# Side-chain choices in a minibinder against an anti-sigma regulatory factor

The starting design is a 72-residue minibinder that lays a helix and two strands against helices of its target, an anti-sigma regulatory factor from Eubacteriales. All structures and binding outcomes here are predictions, with no measurements behind them.

Target sequence: MKSADTVSLCIPLKAEYVSVVRLTASGVASRAGFDIDSIEDIKVALSEVLGKIIENQPSIDRINIDFVLQGDGISVNIDIPESIPDLFNNEEDKFALAIIKSLMDDMEMIRQDHIVITMVKKLGKAV

Starting binder sequence: SPPREVFRFRLGAIRLVITLRGDRAILRFEVRAGGDDGPVVLERVYRVAADSSDALTAAFKDFVARWRELRQ

Predicted starting complex, target first:
Amino acid sequence: MKSADTVSLCIPLKAEYVSVVRLTASGVASRAGFDIDSIEDIKVALSEVLGKIIENQPSIDRINIDFVLQGDGISVNIDIPESIPDLFNNEEDKFALAIIKSLMDDMEMIRQDHIVITMVKKLGKAV
Amino acid sequence: SPPREVFRFRLGAIRLVITLRGDRAILRFEVRAGGDDGPVVLERVYRVAADSSDALTAAFKDFVARWRELRQ
Repeated sequence: MKSADTVSLCIPLKAEYVSVVRLTASGVASRAGFDIDSIEDIKVALSEVLGKIIENQPSIDRINIDFVLQGDGISVNIDIPESIPDLFNNEEDKFALAIIKSLMDDMEMIRQDHIVITMVKKLGKAV
Repeated sequence: SPPREVFRFRLGAIRLVITLRGDRAILRFEVRAGGDDGPVVLERVYRVAADSSDALTAAFKDFVARWRELRQ
């Protein structure tokens, strides 16, 4: 069984480290074959998600992000090891969700005792 | 505190300002040449129902398509 290549980040959960996530996303998305416009879409979506997480001031001081390269695109997984009930639950958040969903091909959020956000972009998709 | 009625997003080269007026959202998109100080090269205003996720997404996709067409 072949496994997809995965690039994993663990960074401090602070706005100044979002630039590190964006740089990594650029490199991984370029490796996956995305054009400049699609790379920008992925970076903007990540900035919106991370910004909303930081705004909610979770008690954790770092966050894990996995970039999974697949033959037909990229999957970005964000694992937050705590519950954040208010995340994406206010008026501004519905605009942020609409923006993210317009940039990515799929977005799912699983809420249990922790949060997993998964965003997918496929090669060859138009905005 | 009172609810916010204006939301601002910087989406790469695109600036988006969303103004809520009752049950409507006014979406103003713009792109400027040469960064923040240049002339506006594309600007559009969309008026959508504030509670319509589909309308918000469609407005954003329409603007991005026009911007990408302009850049070719």

From the binder's strands, Phe7, Phe9 and Ile18 gather around target Phe95, Leu11 touches target Val44, Glu48 and Ile99, and Arg4 pairs with target Glu92. Along the binder's helix, Leu56 meets target Phe95 and Ala98, while Thr57, Phe60 and Lys61 rest against target Ser102. Farther along, Arg68 forms salt bridges with target Asp37 and Asp41, and Arg71 shares Asp37.

Each candidate is compared with its parent sequence, the best design up to that point. Mutations are always in the binder.

## 1. Positions 9 and 60

Would arginine in place of Phe9, with leucine in place of Phe60, be expected to raise or lower binding?

Neither, most likely, so the parent sequence stays. Arg9 gives up target Phe95, keeps Ile99 and forms a salt bridge with Glu48, though near the like charge of Lys52. Leu60 keeps target Ser102 and exchanges Leu103 for Ala98 and Ile99. Gains and losses may cancel.

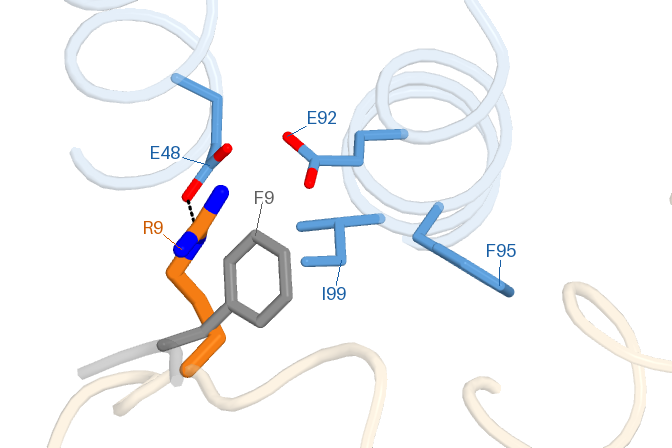
Arginine (orange) in place of Phe9 (gray), with target Glu48, Glu92, Phe95 and Ile99 in blue. Throughout, dashed lines are the polar contacts of just the one model drawn; the text goes by what most predictions agree on, which may be fewer bonds.

## 2. Position 57

With valine in place of Thr57, is the binder predicted to bind more or less avidly?

Far more avidly, it seems, and Val57 is carried forward. This helix position keeps target Ser102 and adds Ala98. Valine has threonine's shape with a methyl replacing the hydroxyl, which probably suits the nonpolar alanine. Strand contacts also rearrange: binder Val6 reaches target Phe95 as binder Phe9 leaves it, and Phe7 trades target Glu92 for Ala96 and Ile99.

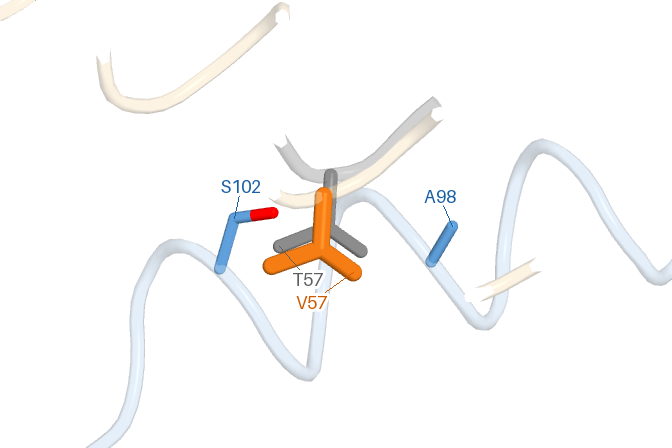
Valine in place of Thr57, with target Ala98 and Ser102.

## 3. Position 56

What verdict describes the predicted binding consequence of tyrosine in place of Leu56?

Decline, and a large one. Leucine sits against target Phe95 and Ala98, whereas the tyrosine candidate cannot be placed reliably on the target. A bulky ring may fit poorly here, but there are no new contacts to confirm that. Leu56 stays.

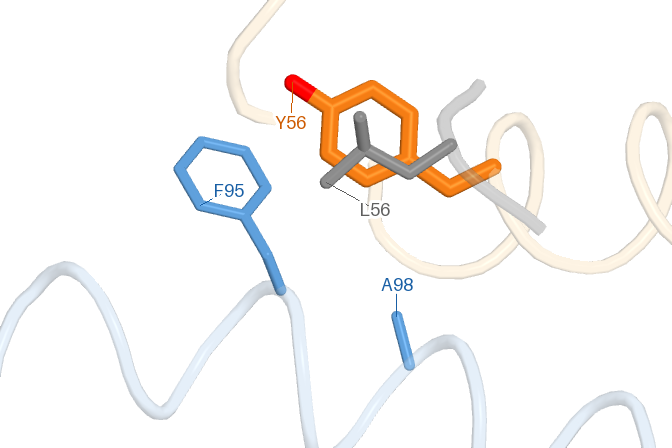
Tyrosine in place of Leu56, with target Phe95 and Ala98.

## 4. Positions 12 and 68

Does arginine in place of Gly12, with tyrosine in place of Arg68, raise, lower or preserve predicted binding?

It lowers it sharply, and neither mutation is kept. In the parent sequence, the loop backbone at Gly12 hydrogen-bonds to target Glu40, and Arg68 pairs with target Asp37 and Asp41. The candidate has no dependable bound arrangement. Losing either glycine's flexibility or the charge at position 68 could be responsible.

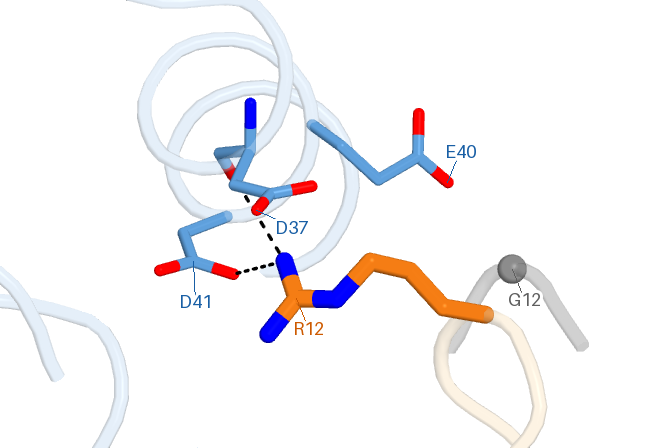
Arginine in place of Gly12, with target Asp37, Glu40 and Asp41.

## 5. Position 50

If glutamine in place of Ala50 were the only difference from the parent sequence, would predicted binding remain the same?

Yes, about the same, so Ala50 remains. Both residues hydrogen-bond to target Lys94 through the binder's loop backbone, which probably explains why the side chain matters little.

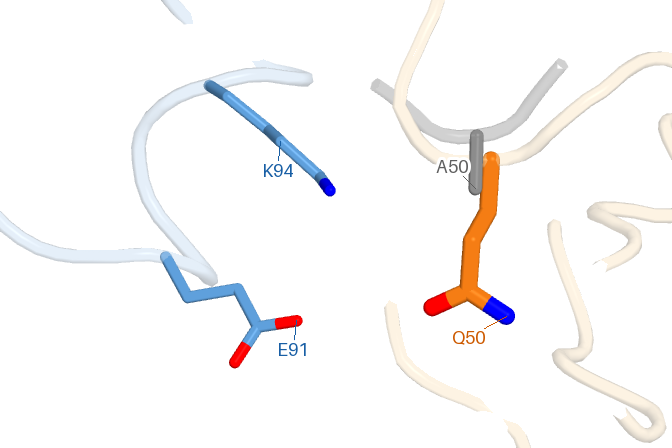
Glutamine in place of Ala50, with target Glu91 and Lys94.

## 6. Positions 56 and 68

Does histidine in place of Leu56, with lysine in place of Arg68, strengthen predicted binding?

No, it becomes much weaker, and the pair is set aside. No trustworthy placement emerges. Histidine brings a polar ring where leucine met target Phe95 and Ala98. Lysine remains positive but lacks the broad guanidinium group with which arginine can span target Asp37 and Asp41. Either change could matter.

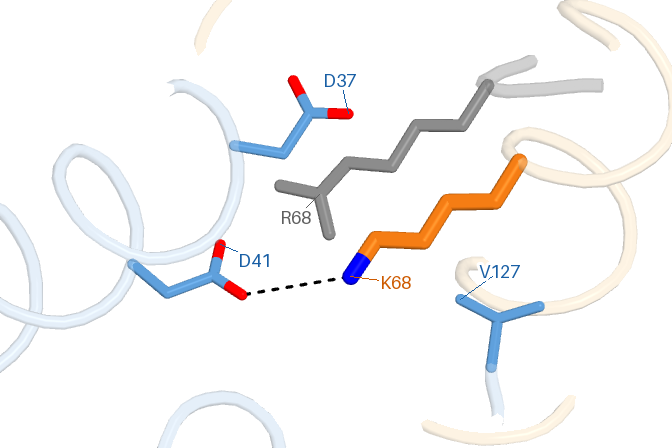
Lysine in place of Arg68, with target Asp37, Asp41 and Val127.

## 7. Position 71

Relative to the parent sequence, would histidine in place of Arg71 be expected to raise or lower binding?

Lower it, most likely, and by a wide margin. The salt bridge to target Asp37 disappears, and the shorter, mostly neutral histidine finds no lasting partner. The binder also shifts, with Phe7 leaving target Ala96 and Ile99 for Glu92. Arg71 appears to help anchor the helix, and it stays.

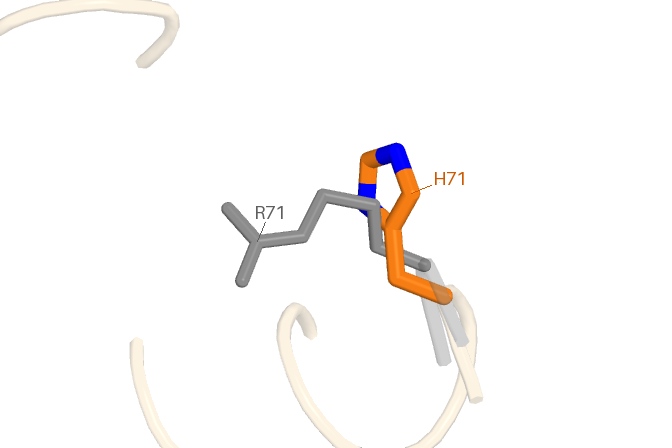
Histidine in place of Arg71, with the old binder laid onto the new pose and no target residue close enough to draw.

## 8. Positions 11 and 56

With asparagine in place of Leu11 and tyrosine in place of Leu56, is modelled binding more or less avid?

Much less avid, it seems, so both leucines stay. Leu11 touches target Glu40, Val44 and Leu103, but the polar Asn11 keeps only Val44. Tyr56 retains target Phe95 and loses Ala98. Because this tyrosine alone was already very costly, asparagine's share is unknown.

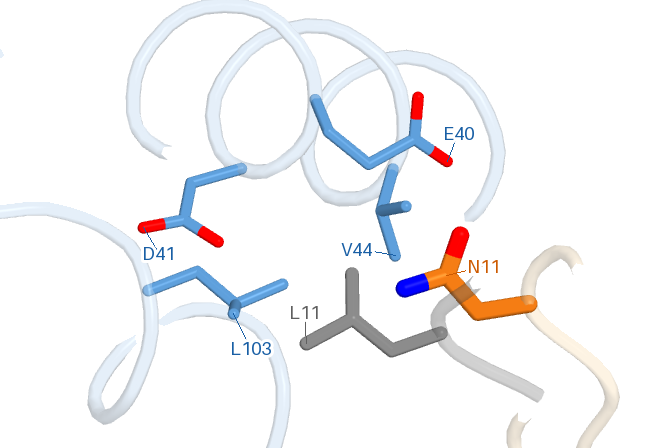
Asparagine in place of Leu11, with target Glu40, Asp41, Val44 and Leu103.

## 9. Positions 9 and 53

What is predicted for binding with arginine in place of Phe9 and leucine in place of Ser53?

Improvement, and both enter the parent sequence. Serine only grazes target Ala98, while the larger, nonpolar leucine lies against Leu97, Ala98 and Lys101. Arg9 loses target Val44 but again pairs with Glu48, near Lys52. The binder shifts, moving Leu11 from target Val44 and Leu103 to Ile99. Leucine's added packing is a plausible cause, though neither mutation is tested alone.

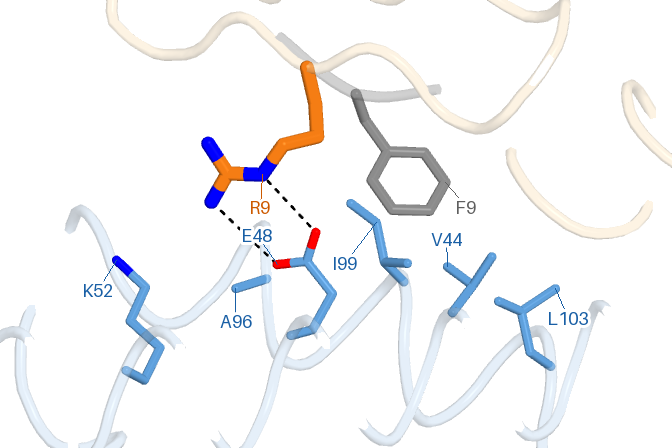
Arginine in place of Phe9, with target Val44, Glu48, Lys52, Ala96, Ile99 and Leu103.

## 10. Positions 18 and 60

Is valine in place of Ile18, with isoleucine in place of Phe60, predicted to raise, lower or preserve binding?

To raise it, and both are carried forward. Position 18 still touches target Phe95, and position 60 still touches target Ala98, Ile99 and Ser102. The smaller side chains may nest more comfortably, but the unchanged contacts do not explain the gain.

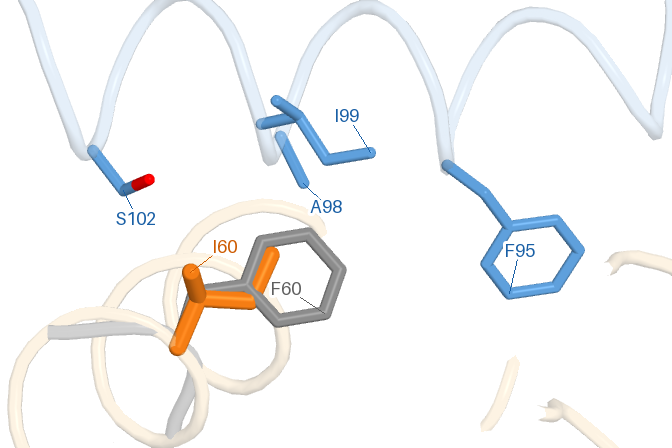
Isoleucine in place of Phe60, with target Phe95, Ala98, Ile99 and Ser102.

## 11. Positions 56 and 71

If phenylalanine in place of Leu56 and tyrosine in place of Arg71 were the only differences, would computed binding remain the same?

No, it would fall steeply, and neither is kept. Phe56 touches target Lys94 and Phe95 just as leucine does. Tyr71 replaces the salt bridge to target Asp37 with a hydrogen bond, and binder Phe7 loses target Ala96. Earlier single mutations make both the ring at 56 and the lost charge at 71 plausible causes.

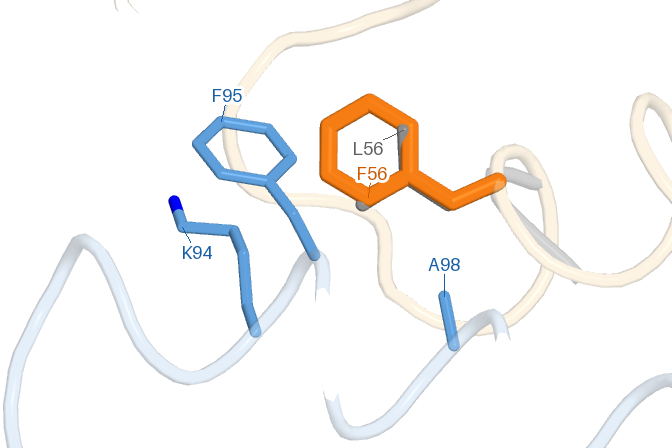
Phenylalanine in place of Leu56, with target Lys94, Phe95 and Ala98.

## 12. Positions 53 and 68

Does glutamate in place of Leu53, with tyrosine in place of Arg68, strengthen modelled binding?

No, it gets weaker, and the parent sequence stands. Glu53 gains a salt bridge to target Lys101 but loses Leu97 and Ala98. Tyr68 hydrogen-bonds to target Asp41 and the backbone of Asp37, yet cannot balance their charges. The new polar contacts apparently fail to repay the lost packing and salt bridges.

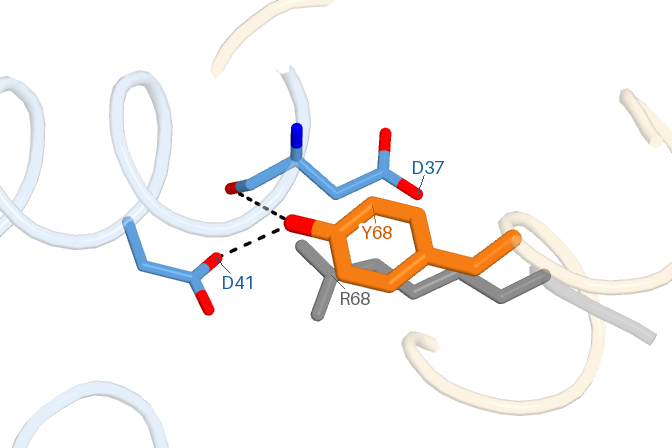
Tyrosine in place of Arg68, with target Asp37 and Asp41.

## 13. Positions 18 and 49

Would isoleucine in place of Val18, with proline in place of Ala49, be expected to raise or lower binding?

Neither; it would likely be unchanged, and the pair is not adopted. Either side chain at 18 meets target Phe95, and neither residue at 49 holds a target contact. Restoring Ile18 at no evident cost hints that Ile60 mattered more in candidate 10, although the proline clouds the comparison.

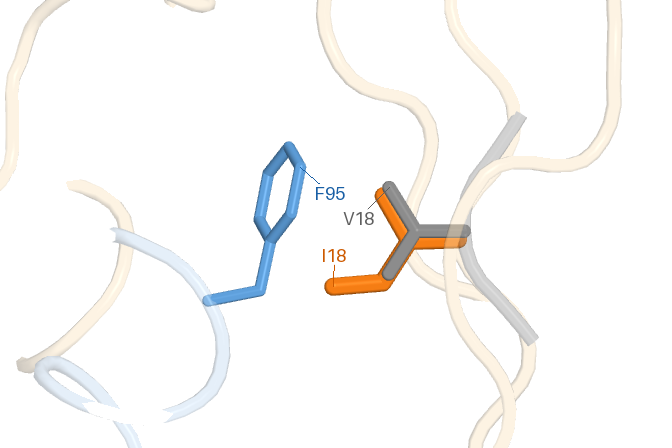
Isoleucine in place of Val18, with target Phe95.

## 14. Positions 11 and 71

With alanine in place of Leu11 and valine in place of Arg71, is the binder expected to bind more or less avidly?

Less avidly, it seems, so neither is kept. Ala11 loses leucine's contact with target Ile99 and only brushes Val44. Short, uncharged Val71 gives up the salt bridge to target Asp37 and offers nothing in return. Both losses may contribute.

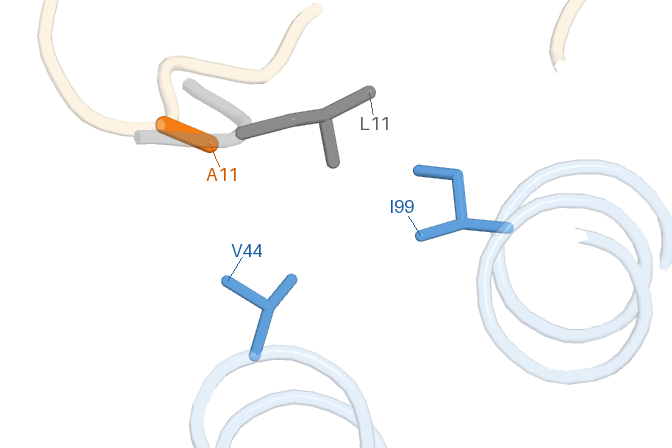
Alanine in place of Leu11, with target Val44 and Ile99.

## 15. Position 57

Which word sums up the predicted effect on binding of phenylalanine in place of Val57?

Decline, a steep one, so Val57 stays. The ring keeps target Lys101 and Ser102 but loses Ala98. Binder Leu53, one helical turn away, also loses target Leu97 and Lys101. Nonpolar character seems insufficient here: the side chain probably must be small enough to let its neighbor pack.

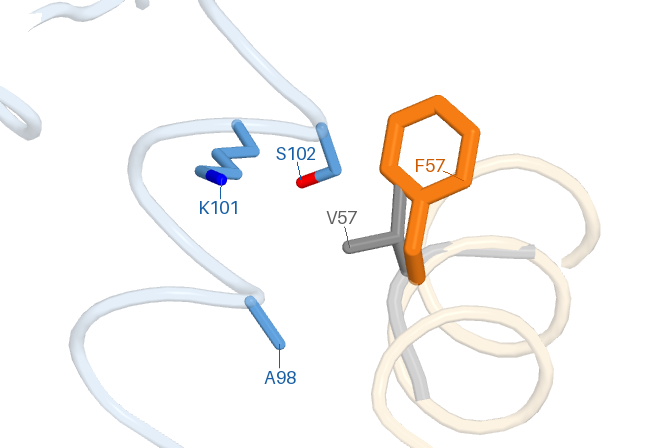
Phenylalanine in place of Val57, with target Ala98, Lys101 and Ser102.

## 16. Position 68

Does threonine in place of Arg68 raise, lower or preserve computed binding?

It lowers it greatly, and Arg68 stays. Arginine pairs with target Asp37 and Asp41, while short, neutral threonine makes no consistent target contact. This single mutation supports the inference that the acidic patch needs a positive charge on a long side chain.

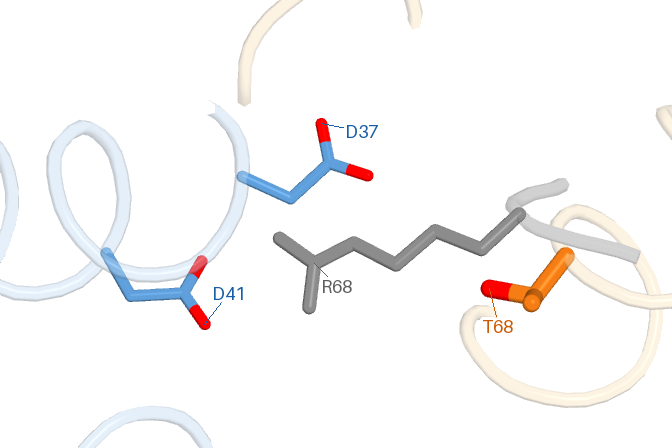
Threonine in place of Arg68, with target Asp37 and Asp41.

## 17. Positions 5 and 18

Does arginine in place of Glu5, with isoleucine in place of Val18, strengthen predicted binding?

No, it stays about the same, and the parent sequence is retained. Position 5 has no regular target partner with either charge. Ile18 keeps the contact with target Phe95, which gains binder Leu20 and loses binder Val6, while Phe7 leaves target Ala96. These small exchanges appear to even out.

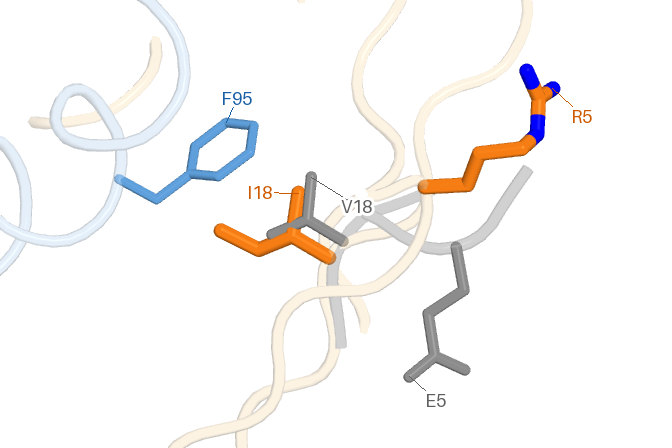
Isoleucine in place of Val18 and arginine in place of Glu5, with target Phe95.

## What the target wants from a binder

The best design overall is candidate 10, which carries Arg9, Val18, Leu53, Val57 and Ile60. It is predicted to bind far better than the start, and its interface is modelled with confidence.

Final binder sequence: SPPREVFRRRLGAIRLVVTLRGDRAILRFEVRAGGDDGPVVLERVYRVAADSLDALVAAIKDFVARWRELRQ

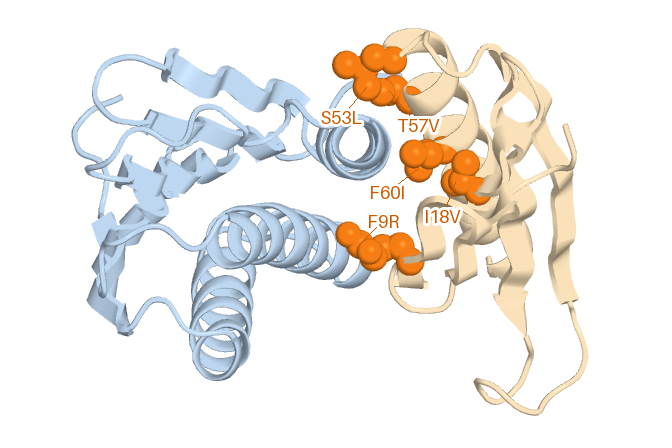
The final complex, with the target pale blue, the binder pale orange and the side chains that differ from the start as orange spheres.

The predictions favor nonpolar, nonaromatic side chains on the binder's helix where it faces the target from Lys94 to Ser102: leucine at 53 and 56, valine at 57 and isoleucine at 60. Single mutations support Leu56 and Val57, while the evidence for the other two comes from pairs. On the strands, Val6, Phe7, Leu11 and either valine or isoleucine at 18 cover target Phe95, Ala96 and Ile99.

They also favor arginines at binder positions 68 and 71, facing the acidic patch of target Asp37 and Asp41. Arg9 can pair with target Glu48, though its own benefit is unresolved. Binder positions 5, 49 and 50 appear tolerant of the changes tried.

The predictions argue against aromatic rings at 56 or 57 and against replacing either helix arginine, even with a residue that can hydrogen-bond. Less certainly, since these came in pairs, they disfavor glutamate at 53 and small or polar side chains at 11.